Client: The target is methionyl-tRNA formyltransferase from Gammaproteobacteria: MDAGKQVEKRADGTAKPEVQDETLVTYAEKLSKEEARIDWSLSAAQLERCIRAFNPWPMSWLEIEGQPVKVWKASVIDTTTKAAPGTILEANKQGIQVATGDGILNLLSMQPAGKKAMSVQDLLNSRREWFVPGNRLA

The starting nanobody, numbered sequentially along its chain, is: QVQLVETGGGLVQPGGSLRLSCTASGFSLSLYMLTWYRQAPGKQRELVAVINRSGTLTNYTDSVRGRFTISRDNTKNMVYLQMNSLKPEDTAVYYCNVGFGSSWGQGTQVTVSS

Here is the predicted structure of the unmutated complex.
Amino acid sequence: MDAGKQVEKRADGTAKPEVQDETLVTYAEKLSKEEARIDWSLSAAQLERCIRAFNPWPMSWLEIEGQPVKVWKASVIDTTTKAAPGTILEANKQGIQVATGDGILNLLSMQPAGKKAMSVQDLLNSRREWFVPGNRLA
Amino acid sequence: QVQLVETGGGLVQPGGSLRLSCTASGFSLSLYMLTWYRQAPGKQRELVAVINRSGTLTNYTDSVRGRFTISRDNTKNMVYLQMNSLKPEDTAVYYCNVGFGSSWGQGTQVTVSS
């Protein structure tokens, strides 16, 4: 897990970036974080794969009320929906079901900005207004 | 596990060109930023070039800017590095990766020597 430092090391684990171009690394880090934003037009299967691939860094995220909310875990419900991608279909203790370009992504664990990761059951206890069925996530 | 295959390296004289290719088996590259790194003997692996997932943004380390071009073809699941005006200092094993990567292929050797 990345510790939130300004300069992060590569996967090889080496801590001596003597000739590493820090400007390019910073550019690539910013790009990675921007691209980890969930694009609901993708299929649920693709999104679930991305959520696993980006865990623990840079972490898949979506925006709610101007704040990034990280997604730690999701599952795929392999069925069709006519709802526009991003539409919340259900929000209950079993998860937050969201329409995608193909199939339904069921959000299971999320992390609001400044908070610890929590189950969506716990999140709904405090933030039910974020996940009203029929509304579209951004 | 992502497995990456780099090809196109070789021995070339200064001023020459090479085109490196990379693909992943069993994995689609189209959703990810792609990168090229290199590692010269006795040195750390360094990031050389990046390209965003749509292919519309690229960036390079200063020592290769203007000489190297990263590109991608998502329909073929490929990323490329066109290397022009090669110099002895470009001698290294070159690796592609997905994002910053945690798994490395064998790389492809580029040797620039008279």

Consultant: Every structure and binding effect here is a computer prediction, not a measurement.

Client: What does Val50→Trp + Arg53→Asn do in CDR2? Val50 rests against target Leu24, Tyr27 and Ala28, and Arg53 hydrogen-bonds to target Glu35.

Consultant: The modelled interaction gets much weaker, and no reliable bound arrangement emerges. Tryptophan may be too bulky for valine's niche, and asparagine too short to replace arginine.

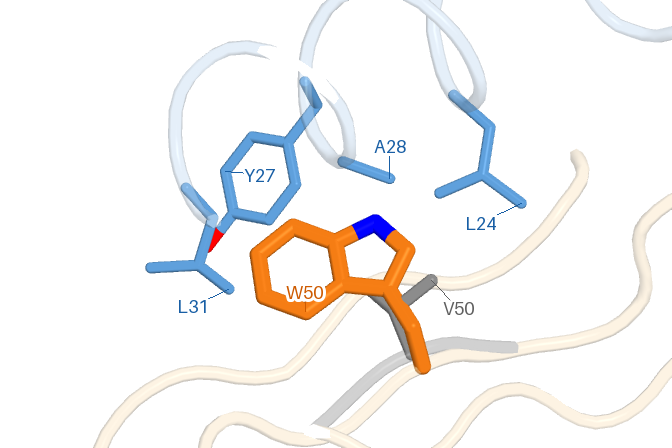
Val50→Trp overlaid on the earlier pose, with the old side chain gray, the new one orange, and target Leu24, Tyr27 and Ala28 blue. Each close-up shows one of several predicted models, with close polar atoms joined by dashes; a bond that most other predictions lack is treated as absent in the text.

Client: And Asn52→Lys + Phe100→Tyr? Asn52 in CDR2 touches target Leu31, while Phe100 in CDR3 meets target Ala28, Glu29 and Trp57.

Consultant: This mutant is predicted to diminish binding sharply. Its placement is uncertain, so contacts cannot say why, though burying a new charge or hydroxyl could be costly.

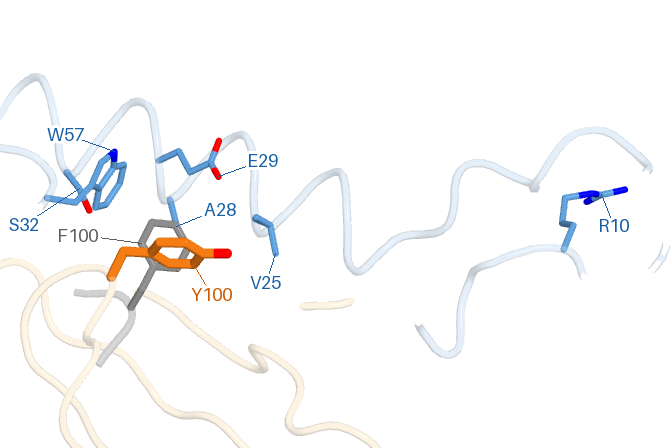
Phe100→Tyr with target Ala28, Glu29 and Trp57.

Client: What about Arg53→Lys + Asn59→Val in CDR2? Arg53 holds target Glu35, and Asn59 lies against target Leu24 and Tyr27.

Consultant: Predicted binding diminishes greatly, leaving no dependable pose. Lysine keeps the charge but may miss arginine's hydrogen-bonding geometry; the valine could equally be responsible.

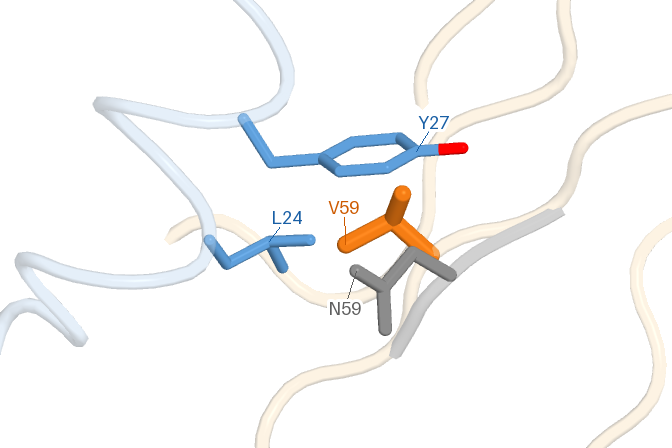
Asn59→Val overlaid on the earlier pose, beside target Leu24 and Tyr27.

Client: How does Val50→Trp + Phe100→Asn fare? Both original residues touch target Ala28, and Phe100 also reaches target Trp57.

Consultant: The modelled interaction becomes far weaker, with no trustworthy placement. Crowding at binder position 50 and lost hydrophobic surface at 100 are both plausible causes.

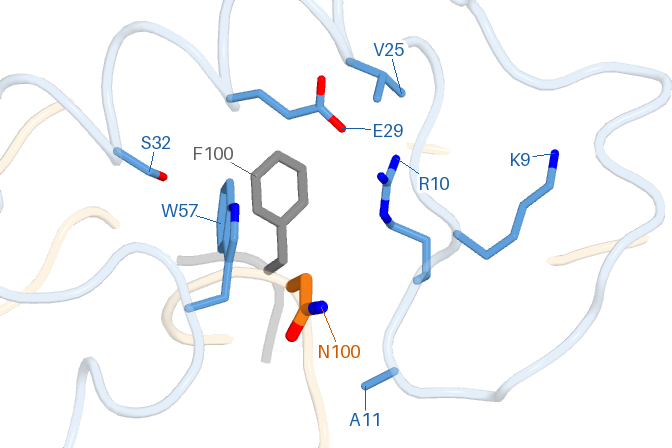
Phe100→Asn overlaid on the earlier pose, near target Glu29 and Trp57.

Client: In CDR1, binder Leu31 contacts target Leu42, Gln46 and Cys50, and binder Tyr32 leans on target Phe54. What of Leu31→Arg + Tyr32→Val?

Consultant: It is predicted to diminish binding. The binder shifts, and arginine forms a salt bridge with target Asp39 and a hydrogen bond to target Ser41, while valine only grazes target Phe54. The polar gains apparently do not repay the lost packing.

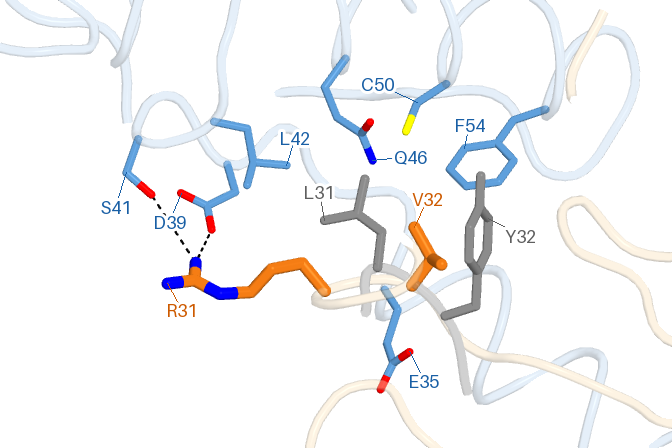
Leu31→Arg + Tyr32→Val with target Asp39, Ser41, Leu42 and Phe54.

Client: What happens with Arg53→Tyr + Phe100→Trp, replacing the partners of target Glu35 and Trp57?

Consultant: The modelled interaction gets much weaker, and the binder cannot be placed with confidence. The new rings may fit poorly, but no contacts confirm that. The starting design remains the running best.

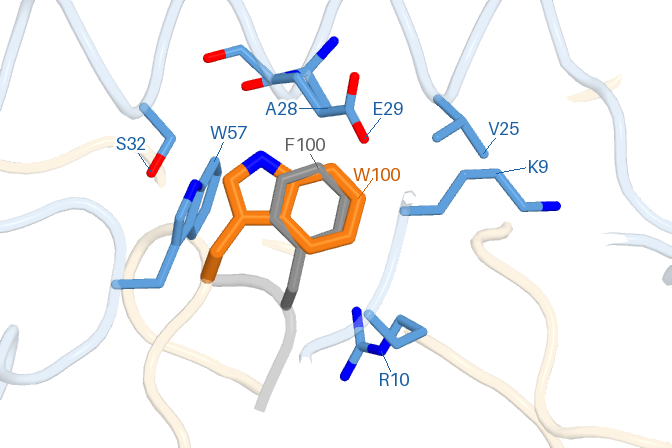
Phe100→Trp with target Ala28, Glu29 and Trp57.

Client: And Met33→Leu + Leu57→Lys? Met33 in CDR1 touches target Ala28 and Leu31, and its backbone hydrogen-bonds to target Glu35. Leu57 in CDR2 just brushes target Tyr27.

Consultant: This pair is predicted to boost binding and becomes the running best. In a shifted pose, Leu33 keeps methionine's packing without the backbone bond, Lys57 reaches target Leu31, and binder Asn52 gains a hydrogen bond to target Glu35. Some contacts elsewhere lapse. A better fit around target Leu31 may explain the gain, though neither substitution can be credited alone.

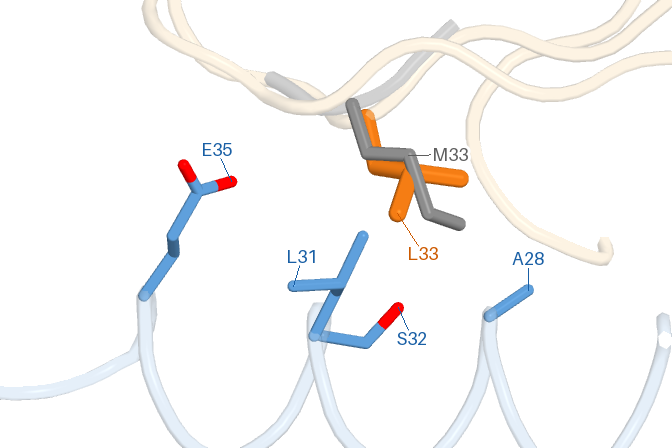
Met33→Leu with target Ala28, Leu31 and Glu35.

Client: On that background, what does Thr58→Gln + Phe100→Glu do? Thr58 in CDR2 skims target Tyr27; Phe100 now contacts target Val25, Ala28, Glu29 and Trp57.

Consultant: The modelled interaction gets weaker. Gln58 stays marginal, while Glu100 retains target Trp57 but sits near the negative target Glu29. Charge repulsion and reduced packing are likely contributors.

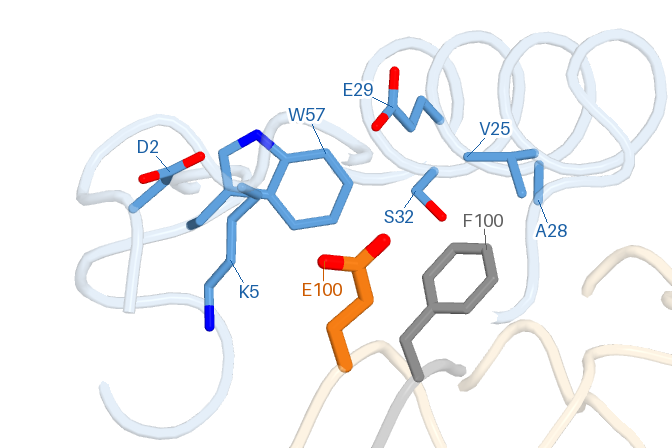
Phe100→Glu with target Val25, Ala28, Glu29 and Trp57.

Client: What about Arg53→Tyr + Ser54→Phe in CDR2? Arg53 hydrogen-bonds to target Glu35, which Ser54 hardly reaches.

Consultant: Binding is predicted to diminish. Both rings lie against target Glu35, but arginine's hydrogen bonds disappear, and CDR1 loses contacts with target Cys50 and Phe54. Aromatic bulk seems a poor substitute beside this acidic residue.

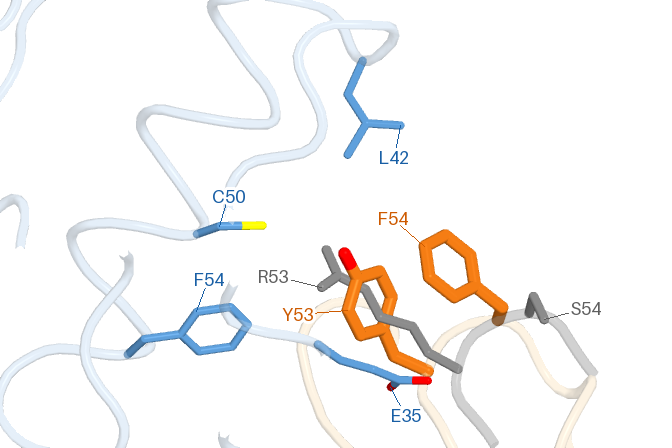
Arg53→Tyr + Ser54→Phe with target Glu35, Cys50 and Phe54.

Client: And Asn59→Val + Phe100→Lys? Asn59 meets target Leu24 and Tyr27, and Phe100 spans target Val25, Ala28, Glu29 and Trp57.

Consultant: The modelled interaction gets far weaker, even though Lys100 forms a salt bridge with target Glu29. Val59 keeps asparagine's neighbours, but the pose moves, binder Val50 loses packing, and framework Thr61 loses its hydrogen bond to target Asp21. Pairing charges apparently cannot offset that disruption.

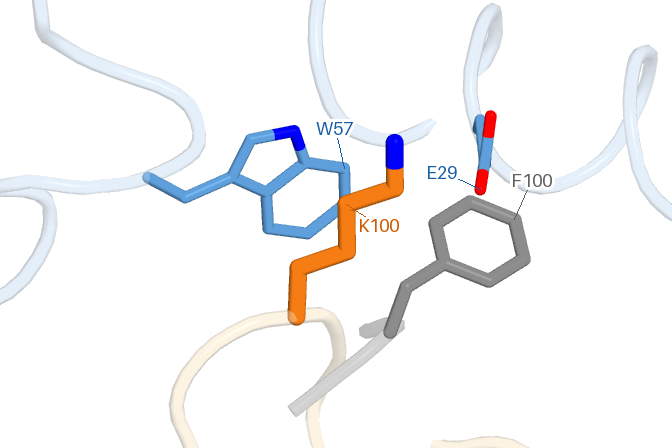
Phe100→Lys with target Glu29 and Trp57, the earlier binder overlaid on the new pose.

Client: How about Leu34→Met + Phe100→Leu? Leu34 in CDR1 has no lasting target contact, while Phe100 covers that same patch around target Trp57.

Consultant: The modelled interaction gets stronger, so both substitutions enter the running best. Leu100 keeps target Ala28, Glu29 and Trp57, and Met34 stays off the interface. Leucine may supply the hydrophobic contact with a more comfortable shape, although an indirect contribution from methionine is possible.

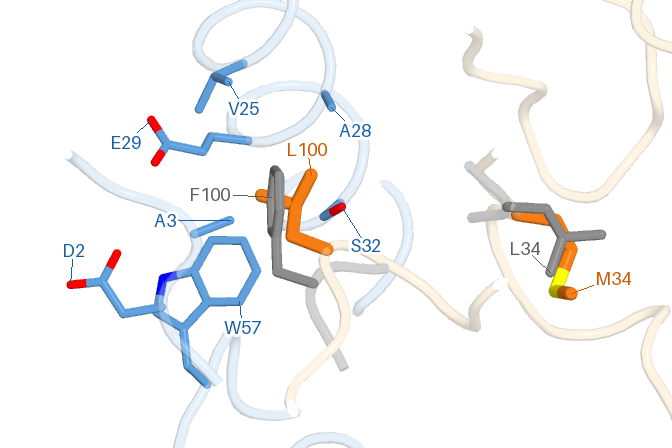
Leu34→Met + Phe100→Leu with target Ala28, Glu29 and Trp57.

Client: What comes of Lys57→Tyr + Asn59→Val? Lys57 lies along target Leu31, and Asn59 against target Leu24 and Tyr27.

Consultant: Predicted binding diminishes steeply, with no credible pose to interpret. Val59 has now fared badly alongside different partners, which casts suspicion on it without isolating it.

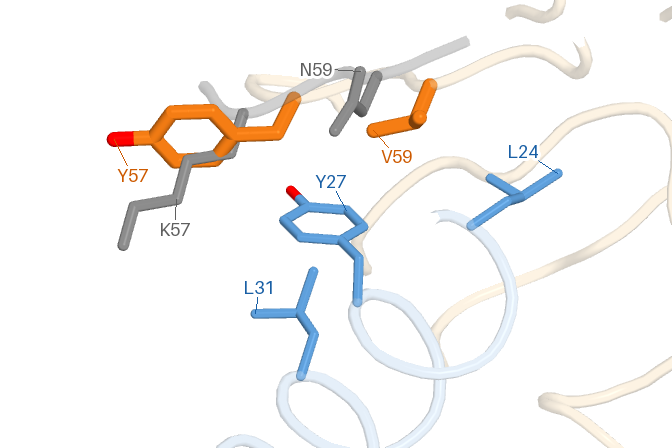
Lys57→Tyr + Asn59→Val with target Leu24, Tyr27 and Leu31.

Client: And Leu31→Lys + Leu100→Pro? Binder Leu31 currently touches target Leu42, Gln46 and Cys50; Leu100 touches target Ala28, Glu29 and Trp57.

Consultant: A much weaker modelled interaction results, and the binder's position is unresolved. Lysine may suit that largely nonpolar patch poorly, and proline could distort CDR3 by restricting its backbone.

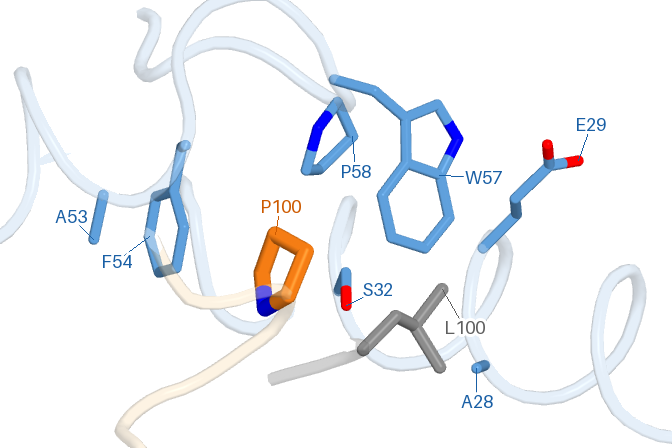
Leu100→Pro with target Ala28, Glu29 and Trp57.

Client: What about Arg53→Val + Lys57→Thr, where the long side chains reach target Glu35 and Leu31, respectively?

Consultant: This is predicted to diminish binding greatly. Val53 keeps the hydrogen bond from its own backbone but loses the one to target Glu35's backbone, and Thr57 scarcely reaches the target. The pose shifts, costing CDR1 contacts with target Cys50 and Phe54. Side-chain reach probably matters here.

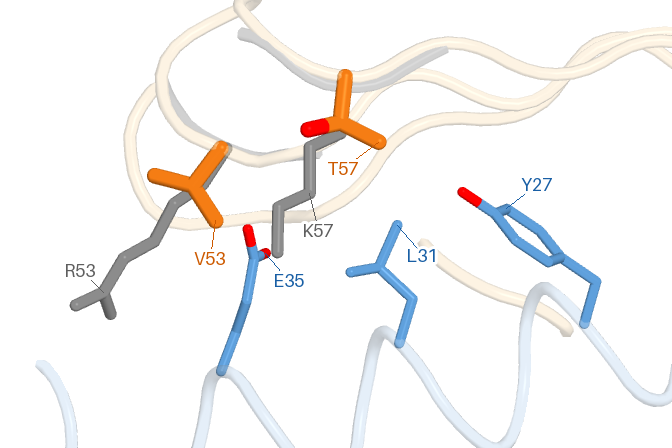
Arg53→Val + Lys57→Thr with target Tyr27, Leu31 and Glu35, the earlier binder overlaid on the new pose.

Client: How does Phe27→Tyr + Leu33→Asn fare in CDR1? Binder Phe27 makes no consistent contact, and Leu33 rests on target Leu31.

Consultant: The modelled interaction becomes much weaker. Asn33 hydrogen-bonds to target Leu31's backbone, and binder Arg53 gains a salt bridge with target Glu35. However, the shifted pose loses hydrogen bonds to that glutamate from binder Asn52 and the Arg53 backbone. A polar residue at 33 may pull the interface out of register.

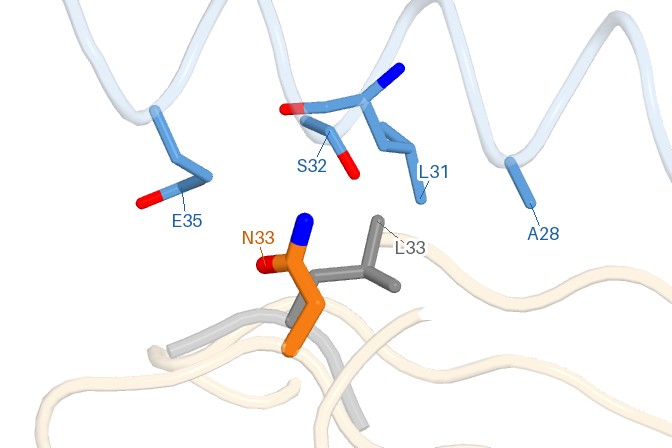
Leu33→Asn with target Leu31, Ser32 and Glu35.

Client: And Leu33→Met + Asn59→Asp? Leu33 contacts target Leu31, and Asn59 contacts target Leu24 and Tyr27.

Consultant: The mutant is predicted to diminish binding. Both keep those neighbours, and Met33 adds target Ala28, but binder Val50, Asn52 and Lys57 lose contacts. Aspartate's charge may be unwelcome on a hydrophobic surface, or restoring methionine may undo part of the earlier gain.

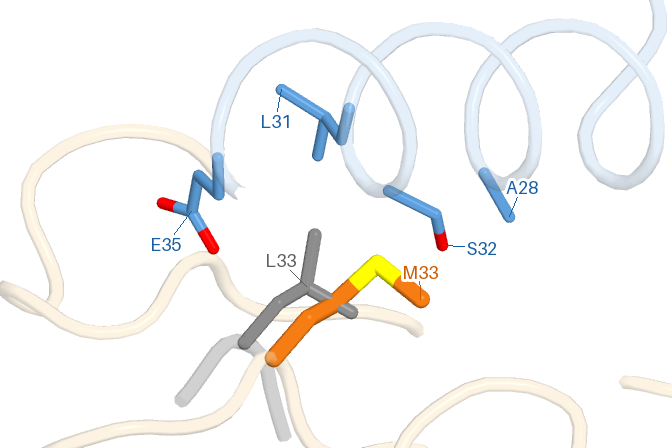
Leu33→Met with target Ala28, Leu31 and Glu35.

Client: What does Gly26→Tyr + Asn52→Gly do? Gly26 in CDR1 has no stable target contact; Asn52 touches target Leu31 and hydrogen-bonds to target Glu35.

Consultant: It is predicted to boost binding and becomes the running best. Tyr26 makes no persistent contact and Gly52 only brushes the target, but binder Lys57 gains a salt bridge with target Glu34. Glycine may give CDR2 the room or flexibility for that pairing, although tyrosine's share is unknown.

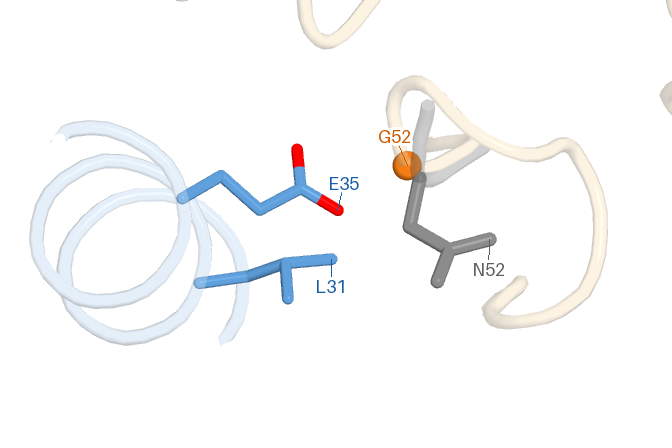
Asn52→Gly with target Leu31 and Glu35.

Client: Which design comes out best overall?

Consultant: The one carrying Gly26→Tyr + Met33→Leu + Leu34→Met + Asn52→Gly + Leu57→Lys + Phe100→Leu, whose modelled interaction is far stronger than the starting design's: QVQLVETGGGLVQPGGSLRLSCTASYFSLSLYLMTWYRQAPGKQRELVAVIGRSGTKTNYTDSVRGRFTISRDNTKNMVYLQMNSLKPEDTAVYYCNVGLGSSWGQGTQVTVSS

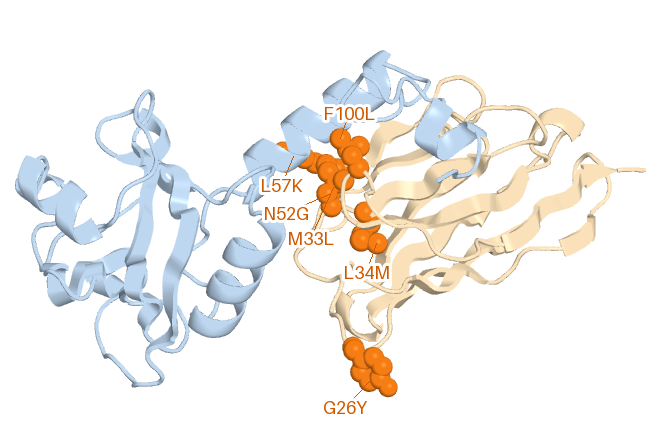
The final complex, with the target pale blue, the binder pale orange, and side chains that differ from the start as orange spheres.

Client: So what does this target want from a binder?

Consultant: The predictions favor moderately sized hydrophobic side chains along the target's helical stretch from Leu24 to Ser32, supplied by binder Leu33, Leu47, Val50 and Leu100, the last also meeting target Trp57. They favor keeping binder Leu31 and Tyr32 against target Leu42, Cys50 and Phe54, and neutral Asn59 beside target Leu24 and Tyr27.

For the target's acidic residues, they favor binder Arg53 hydrogen-bonding to Glu35, binder Thr61 to Asp21, and binder Lys57 pairing with Glu34, with glycine nearby at 52.

They disfavor tryptophan at binder position 50, replacing Arg53, positive charge at 31, asparagine at 33, valine or aspartate at 59, and polar residues, proline or larger rings at 100. Because the substitutions come in pairs, these preferences are inferences. Above all, the predictions favor adding a salt bridge or hydrogen bond only when the central packing survives.